# Designing a nanobody against a Brucella thioesterase-like protein

The target is a thioesterase-like superfamily protein from Brucella, with this sequence: MGHVNNAVYLRWVQEAVISYWQAKSSIENQAQLLWVALKHEISYHAPLFLNDSVEALVTATGMKGSRAFFTTTIKRSDDVATEVNSSWCCVDAETRRPRRIDENIARIFLPG

The binder is a 118-residue nanobody that starts as: EVQLVESGGGLVQPGGSLRLSCAASDYTSGIYLNGWYRQAPGKGREFVAAIKTDGGTAYADSVKGRFTISRDNSKNTVYLQMNSLRAEDTAVYYCAALEFKYTITMYWGQGTQVTVSS

The two are predicted to dock like this:
């Protein structure tokens, strides 16, 4: 087996989305809002192997209510190997209930 | 599994000071944020202060200028220095840690009581 298994792809997608959030959001936001993945749809364009160097690029594609939608592109060098479309839910860190994504939070992810 | 233990709570007069400690027993490299929260009787738990592993901090408006969060990495311990305490600061104080490996996991301590009473 030399191929990257499905669990590793999911890990990369989640790392990419959460790292983007951690890098762009305020500390107060990070302490009060969490993100829970709801769905990932993975399209495999080329095989990846365990020793490949890969980058993940996250693009927000929409926000509605408590939900956010992302496309994550997993590249080997400049070549797109895998594309993932995902939906996530914003939750209150204390109650773990869904929480509406306000404009300030949406602007962290959507192109300005 | 990360376990968090708060200490340092107690009874103090208005204007006094307390220093809370939060020791982590099973530190992991995935912890990226530590925080303090509080819950007064009959109210929900509210954010007080947070510190990221890179040293950045944030505070709720009600405590800015009076409380300071800090971390001693050699002891895996987070502190909350509380100065100029007021009656409205009376609450159970909880520390928390956010860990990211594959998903975000939030760990909570059991809480320590702070009572500000004349």

The site on the target is mostly helical, taking in Arg11, Gln14, Glu15, Ile18, Trp21, Gln22, Ile27, Glu28, Gln30, Ala31 and Gln32. Strand residues Leu34 and Trp35 and loop residues Ala93, Glu94 and Arg96 complete it. Numbering is sequential along each chain and follows no antibody scheme.

Binding was never measured; all structures and outcomes here are computed predictions. Each design is made from, and compared with, the best so far, called the reference. Changes are always in the binder.

Design 1. Leu33 in CDR1 rests against the target's Gln30 and Ala31. Which is predicted to bind more tightly, the Leu33 to Val variant or the reference? Result: The reference, by far. The variant cannot be placed on the target with confidence, perhaps because valine lacks the reach and shape that let leucine fit.

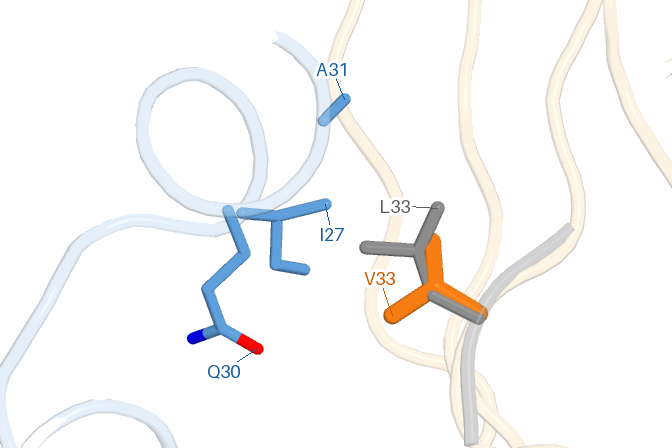
Leu33 to Val, overlaid on the reference pose near target Ile27, Gln30 and Ala31, with the old side chain gray, the new one orange and target residues blue. Dashes in these pictures mark polar contacts in a single prediction; the text follows the consensus of the predictions, so the two can differ.

Design 2. Tyr32 in CDR1 meets target Gln22; in CDR3, Leu98 meets target Leu34, and Phe100 covers target Glu15 and Ile18. Do Tyr32 to Asp, Leu98 to Phe and Phe100 to Ile compromise predicted binding? Result: Yes, severely. No reliable pose emerges, and any of the changes could be responsible.

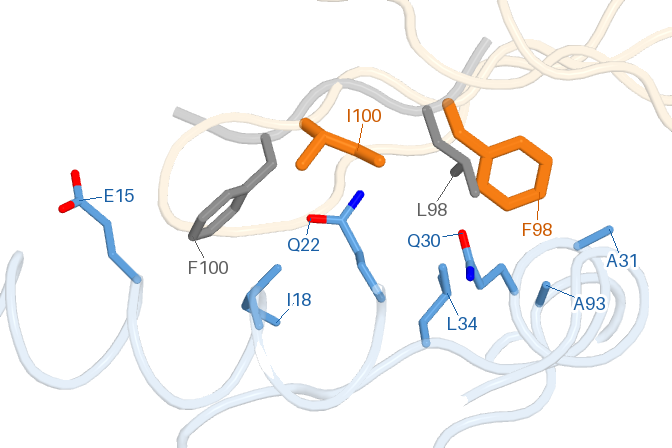
Phe100 to Ile and Leu98 to Phe, with target Glu15, Ile18 and Leu34.

Design 3. Tyr32 contacts target Gln22, Thr57 in CDR2 grazes target Ile27, and Tyr102 in CDR3 lies against target Arg11 with a backbone hydrogen bond to target Gln14. Do Tyr32 to Thr, Thr57 to Met and Tyr102 to Arg improve binding? Result: No, a large predicted regression. The pose is uncertain. Arginine beside target Arg11 might be repelled, but that change is not tested alone.

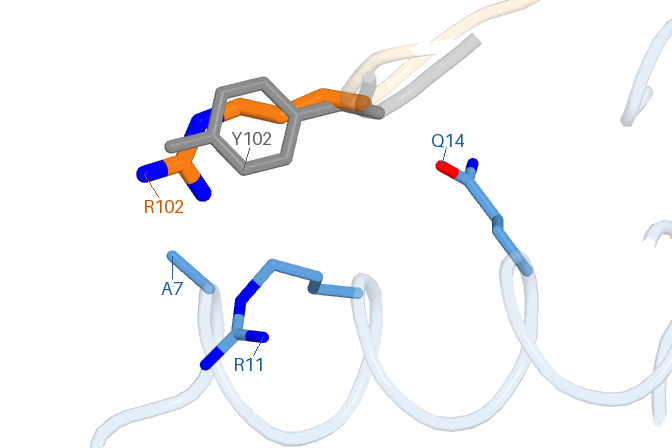
Tyr102 to Arg, with target Ala7, Arg11 and Gln14.

Design 4. Tyr102 sits by the target's Arg11 and Gln14. What is the net effect of Tyr102 to His? Result: Essentially none is predicted, so the reference stays. Histidine keeps both contacts and adds a hydrogen bond to target Glu15. That bond may do little more than replace bonds to water.

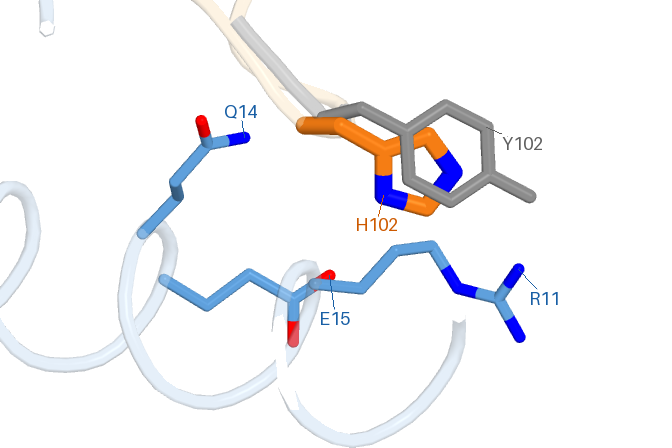
Tyr102 to His, with target Arg11, Gln14 and Glu15.

Design 5. Leu33 contacts target Gln30 and Ala31, Leu98 target Leu34, and CDR3's Met106 target Ala93. Is there any binding benefit from Leu33 to Gly, Leu98 to Ile and Met106 to Leu? Result: None; the set is a major predicted liability. No convincing complex forms. Losing the Leu33 side chain is a plausible cause, given design 1, though the other changes may contribute.

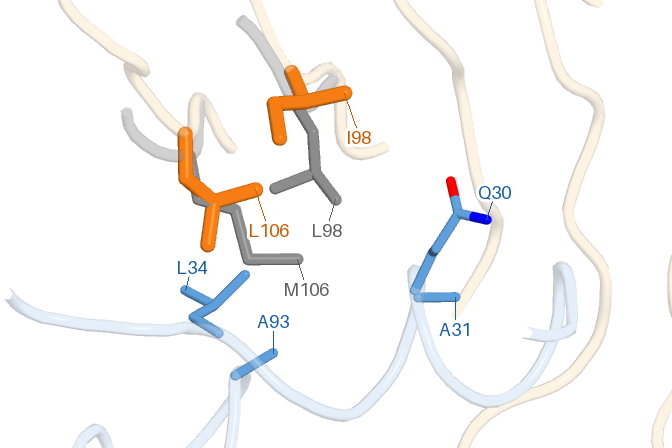
Met106 to Leu and Leu98 to Ile, overlaid on the reference pose near target Leu34 and Ala93.

Design 6. Leu33 lies on target Gln30 and Ala31, Ala50 in CDR2 brushes target Ile27 and Ala31, and Thr103 in CDR3 skims target Gln14. Are Leu33 to Pro, Ala50 to Thr and Thr103 to Asn bad news for binding? Result: Yes, predicted binding is far worse. The binder has no dependable placement. Proline may distort the backbone, although its effect cannot be separated here.

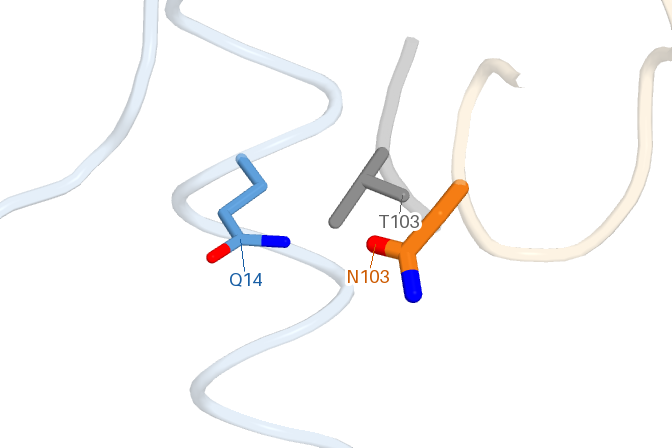
Thr103 to Asn, overlaid on the reference pose near target Gln14.

Design 7. Ile31 in CDR1 makes no consistent target contact. Which is predicted to bind more tightly, the Ile31 to Thr variant or the reference? Result: Neither; they look equivalent, and the reference stays. Threonine also makes no lasting contact, which probably explains the tolerance.

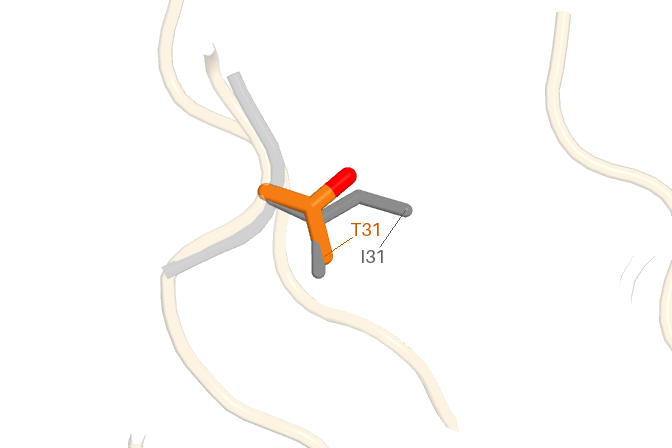
Ile31 to Thr, with no target residue close enough to draw.

Design 8. Thr28, also in CDR1, has no regular partner on the target. Does Thr28 to Ser compromise predicted binding? Result: No, it roughly matches the reference, which is kept. Serine finds no partner either, so the lost methyl group seems unimportant.

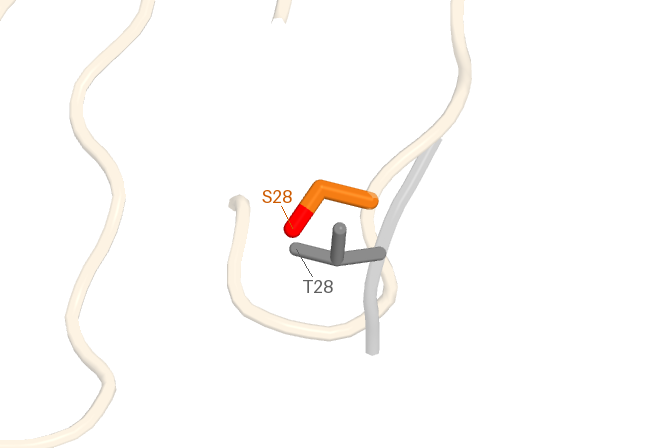
Thr28 to Ser, with no target residue close enough to draw.

Design 9. Tyr32 leans on target Gln22, Thr57 grazes target Ile27, and Phe100 covers target Glu15 and Ile18. Do Tyr32 to Gln, Thr57 to Ser and Phe100 to Tyr improve binding? Result: Yes, a large predicted improvement, and this becomes the reference. Binder Gln32 hydrogen-bonds to target Gln22, Ser57 still only grazes target Ile27, and Tyr100 lies against target Ile18 and Gln22. In the framework, Tyr37 gains packing against target Glu94, and Phe47 gains a backbone hydrogen bond to it. Binder Ile104 now reaches target Trp35, while binder Lys52 loses its hydrogen bond to target Gln30. Pairing the two glutamines may help the whole interface settle, but no single change can take the credit.

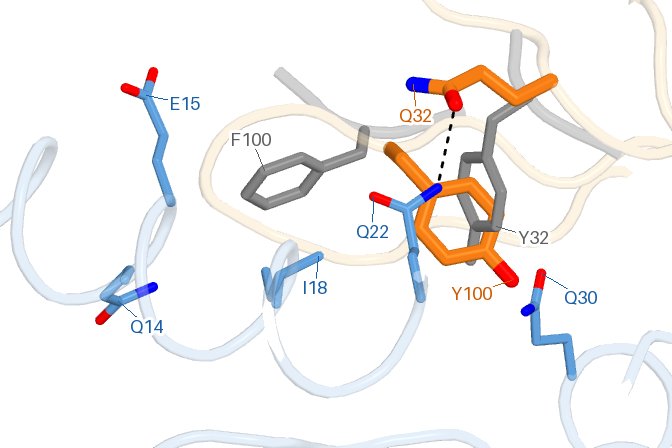
Phe100 to Tyr and Tyr32 to Gln, with target Glu15, Ile18 and Gln22.

Design 10. Tyr100 rests on target Ile18 and Gln22. What is the net effect of Tyr100 to Phe? Result: A net gain in predicted binding, making this the reference, with binder Gln32 and Ser57 retained. Phenylalanine keeps the same partners, although framework Trp108 loses contact with target Glu94. The contacts do not explain the gain; possibly a ring without a hydroxyl is easier to bury beside nonpolar target Ile18. The advance in design 9 evidently does not need tyrosine here.

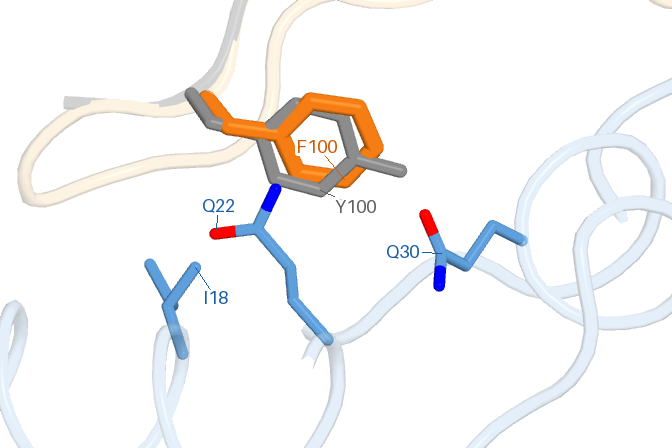
Tyr100 to Phe, with target Ile18, Gln22 and Gln30.

Design 11. Leu33 contacts target Gln30 and Ala31, Tyr59 in CDR2 brushes target Glu28, and Phe100 covers target Ile18 and Gln22. Is there any binding benefit from Leu33 to Phe, Tyr59 to Leu and Phe100 to Ala? Result: None; they are a serious predicted liability. No trustworthy pose results. Poor fit at binder position 33 and loss of the ring at 100 are both plausible causes.

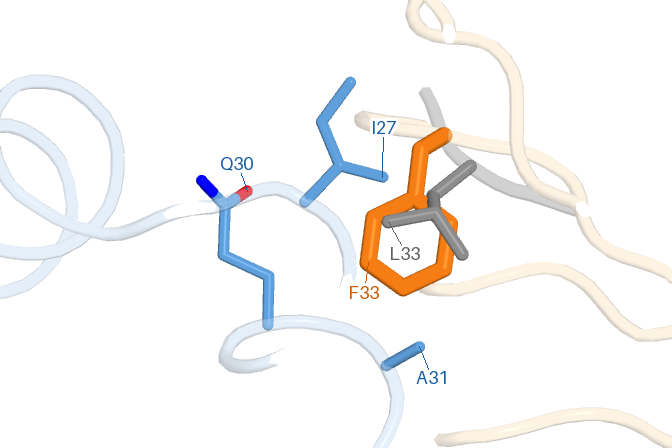
Leu33 to Phe, with target Ile27, Gln30 and Ala31.

Design 12. Leu98 now only skims target Gln30 and Leu34, and Phe100 covers target Ile18 and Gln22. Tyr102 lies against target Arg11 and Glu15, with its backbone bond to target Gln14. Are Leu98 to Pro, Phe100 to Pro and Tyr102 to Val bad news for binding? Result: Yes, predicted binding falls sharply. The placement is unreliable, perhaps because two prolines reshape CDR3 while two aromatic rings disappear.

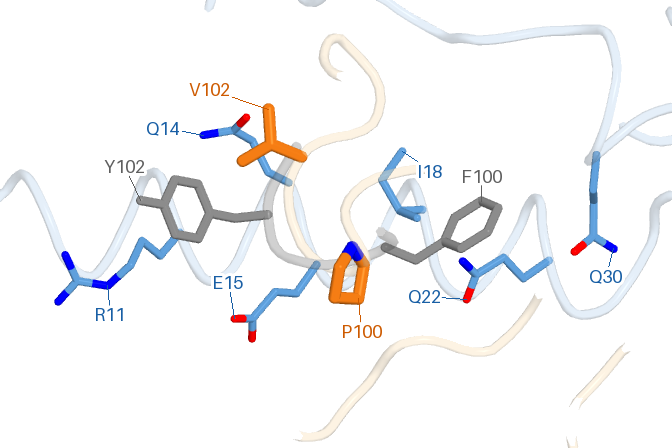
Tyr102 to Val and Phe100 to Pro, with target Arg11, Glu15, Ile18 and Gln22.

Design 13. Ile104 in CDR3 nestles against target Ile18 and Trp35. Which is predicted to bind more tightly, the Ile104 to Phe variant or the reference? Result: The reference, by a wide margin. Phenylalanine keeps those partners and adds target Trp21 and Leu34, but binder Phe47 loses its backbone hydrogen bond to target Glu94. The ring may shift how the binder sits, so that extra local contact costs fit elsewhere.

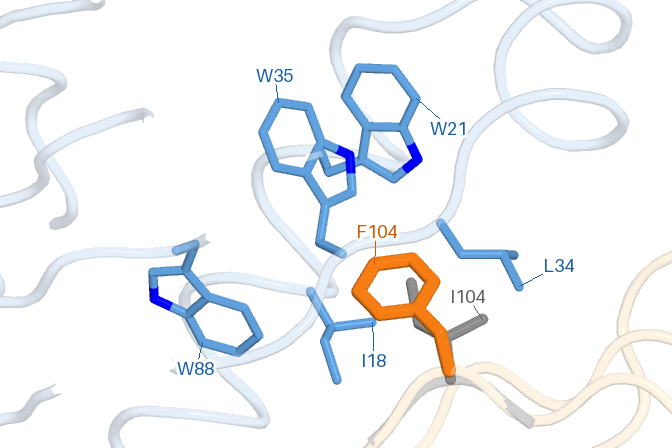
Ile104 to Phe, with target Ile18, Trp21, Leu34 and Trp35.

Design 14. Leu33 meets target Gln30 and Ala31; Tyr102 meets target Arg11, Gln14 and Glu15; and Ile104 meets target Ile18 and Trp35. Do Leu33 to Ile, Tyr102 to Gln and Ile104 to Leu compromise predicted binding? Result: Yes, greatly. No clear pose is found. Exchanging leucine and isoleucine preserves size but moves the branch point, so shape may matter, as may the lost ring.

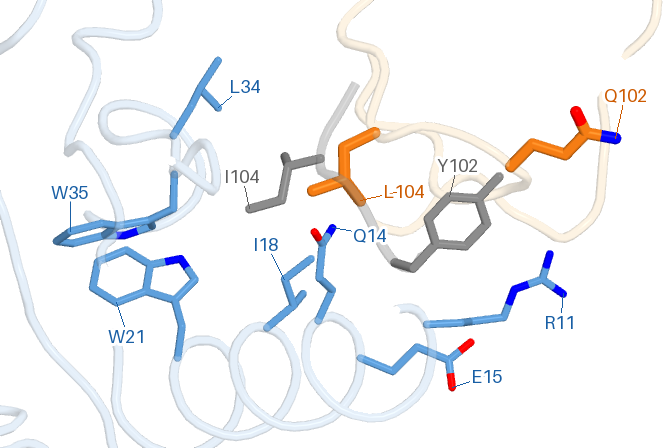
Ile104 to Leu and Tyr102 to Gln, overlaid on the reference pose near target Arg11, Glu15, Ile18 and Trp35.

Design 15. In CDR2, Ser57 grazes target Ile27 and Ala58 sits against target Ile27 and Glu28, while CDR3's Ile104 contacts target Ile18 and Trp35. Do Ser57 to Leu, Ala58 to Tyr and Ile104 to Trp improve binding? Result: No, a steep predicted regression. The complex cannot be modelled confidently. Every change adds bulk, which suggests crowding.

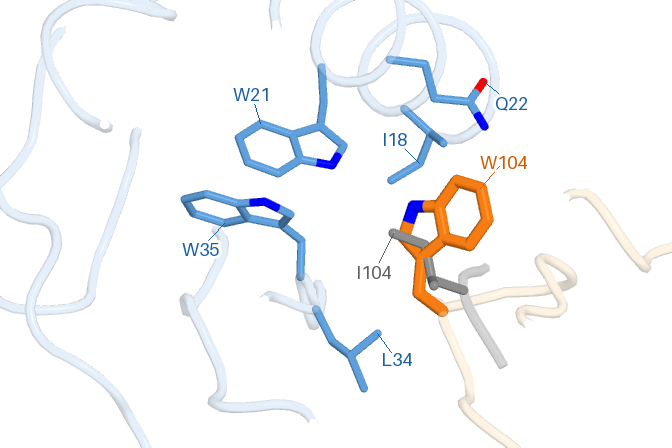
Ile104 to Trp, with target Ile18, Trp21, Leu34 and Trp35.

Design 16. Gly56 in CDR2 makes only glancing contact with target Ile27. What is the net effect of Gly56 to His? Result: No appreciable effect is predicted, and the reference stays. Histidine's contact is just as marginal, suggesting spare room at this edge.

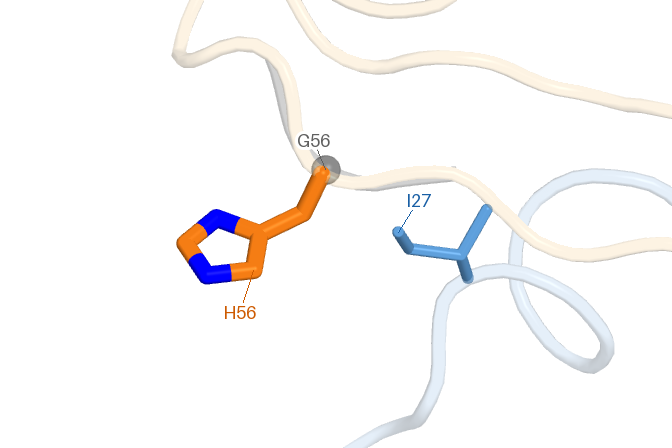
Gly56 to His, with target Ile27.

Design 17. Thr103 lightly touches target Gln14 and Ile18. Is there any binding benefit from Thr103 to Gln? Result: No predicted benefit and no harm, so the reference stays. Glutamine brushes the same residues, probably too lightly to matter.

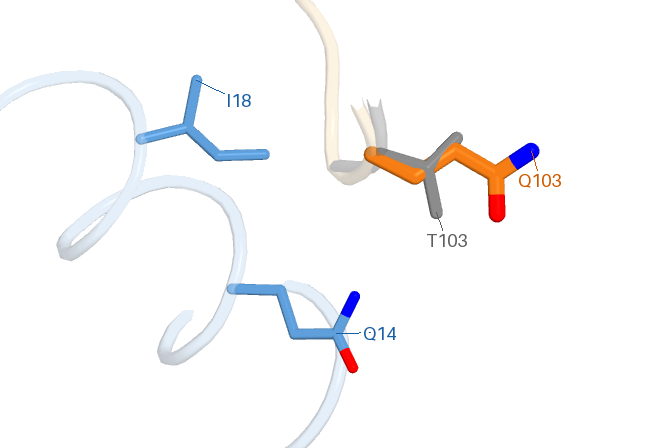
Thr103 to Gln, with target Gln14 and Ile18.

The best overall is design 10, which has a confidently modelled interface and is predicted to bind far better than the start. It carries only Tyr32 to Gln and Thr57 to Ser: EVQLVESGGGLVQPGGSLRLSCAASDYTSGIQLNGWYRQAPGKGREFVAAIKTDGGSAYADSVKGRFTISRDNSKNTVYLQMNSLRAEDTAVYYCAALEFKYTITMYWGQGTQVTVSS

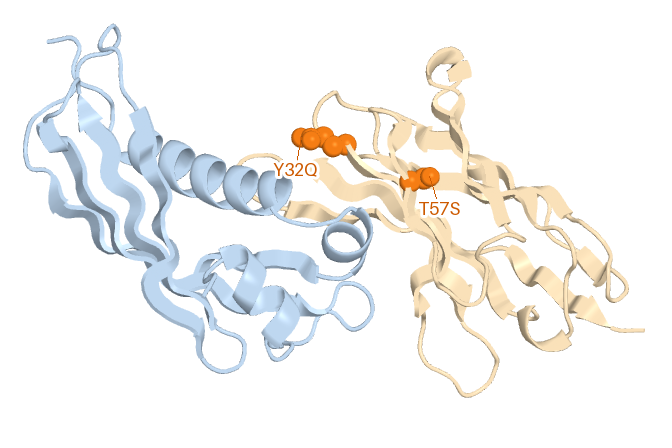
The final complex, with the target pale blue, the binder pale orange and the side chains that differ from the start as orange spheres.

For this target, the predictions favor a well-fitted hydrophobic CDR3: Phe100 on target Ile18 and Gln22, Ile104 on target Ile18 and Trp35, and Met106 on target Ala93. Binder position 102 accepts either a tyrosine or a histidine ring beside target Arg11 and Glu15. In CDR1, they favor Leu33 against target Gln30 and Ala31, and a glutamine at position 32 that hydrogen-bonds to target Gln22, though its benefit is seen only together with Ser57.

The rest of the modelled interface comes from CDR2's Lys52 and Ala58 around target Ile27, and from framework Tyr37, Arg45 and Phe47 around target Glu94. None of these is changed alone, so their requirements remain open.

The predictions argue most directly against valine at binder position 33 and phenylalanine at 104, and less strongly against tyrosine at 100. Combinations that replace Leu33, introduce prolines, strip CDR3 of its rings or add bulk at several contacts also fare badly. The single changes at peripheral binder positions 28, 31, 56 and 103 are tolerated but bring no predicted gain.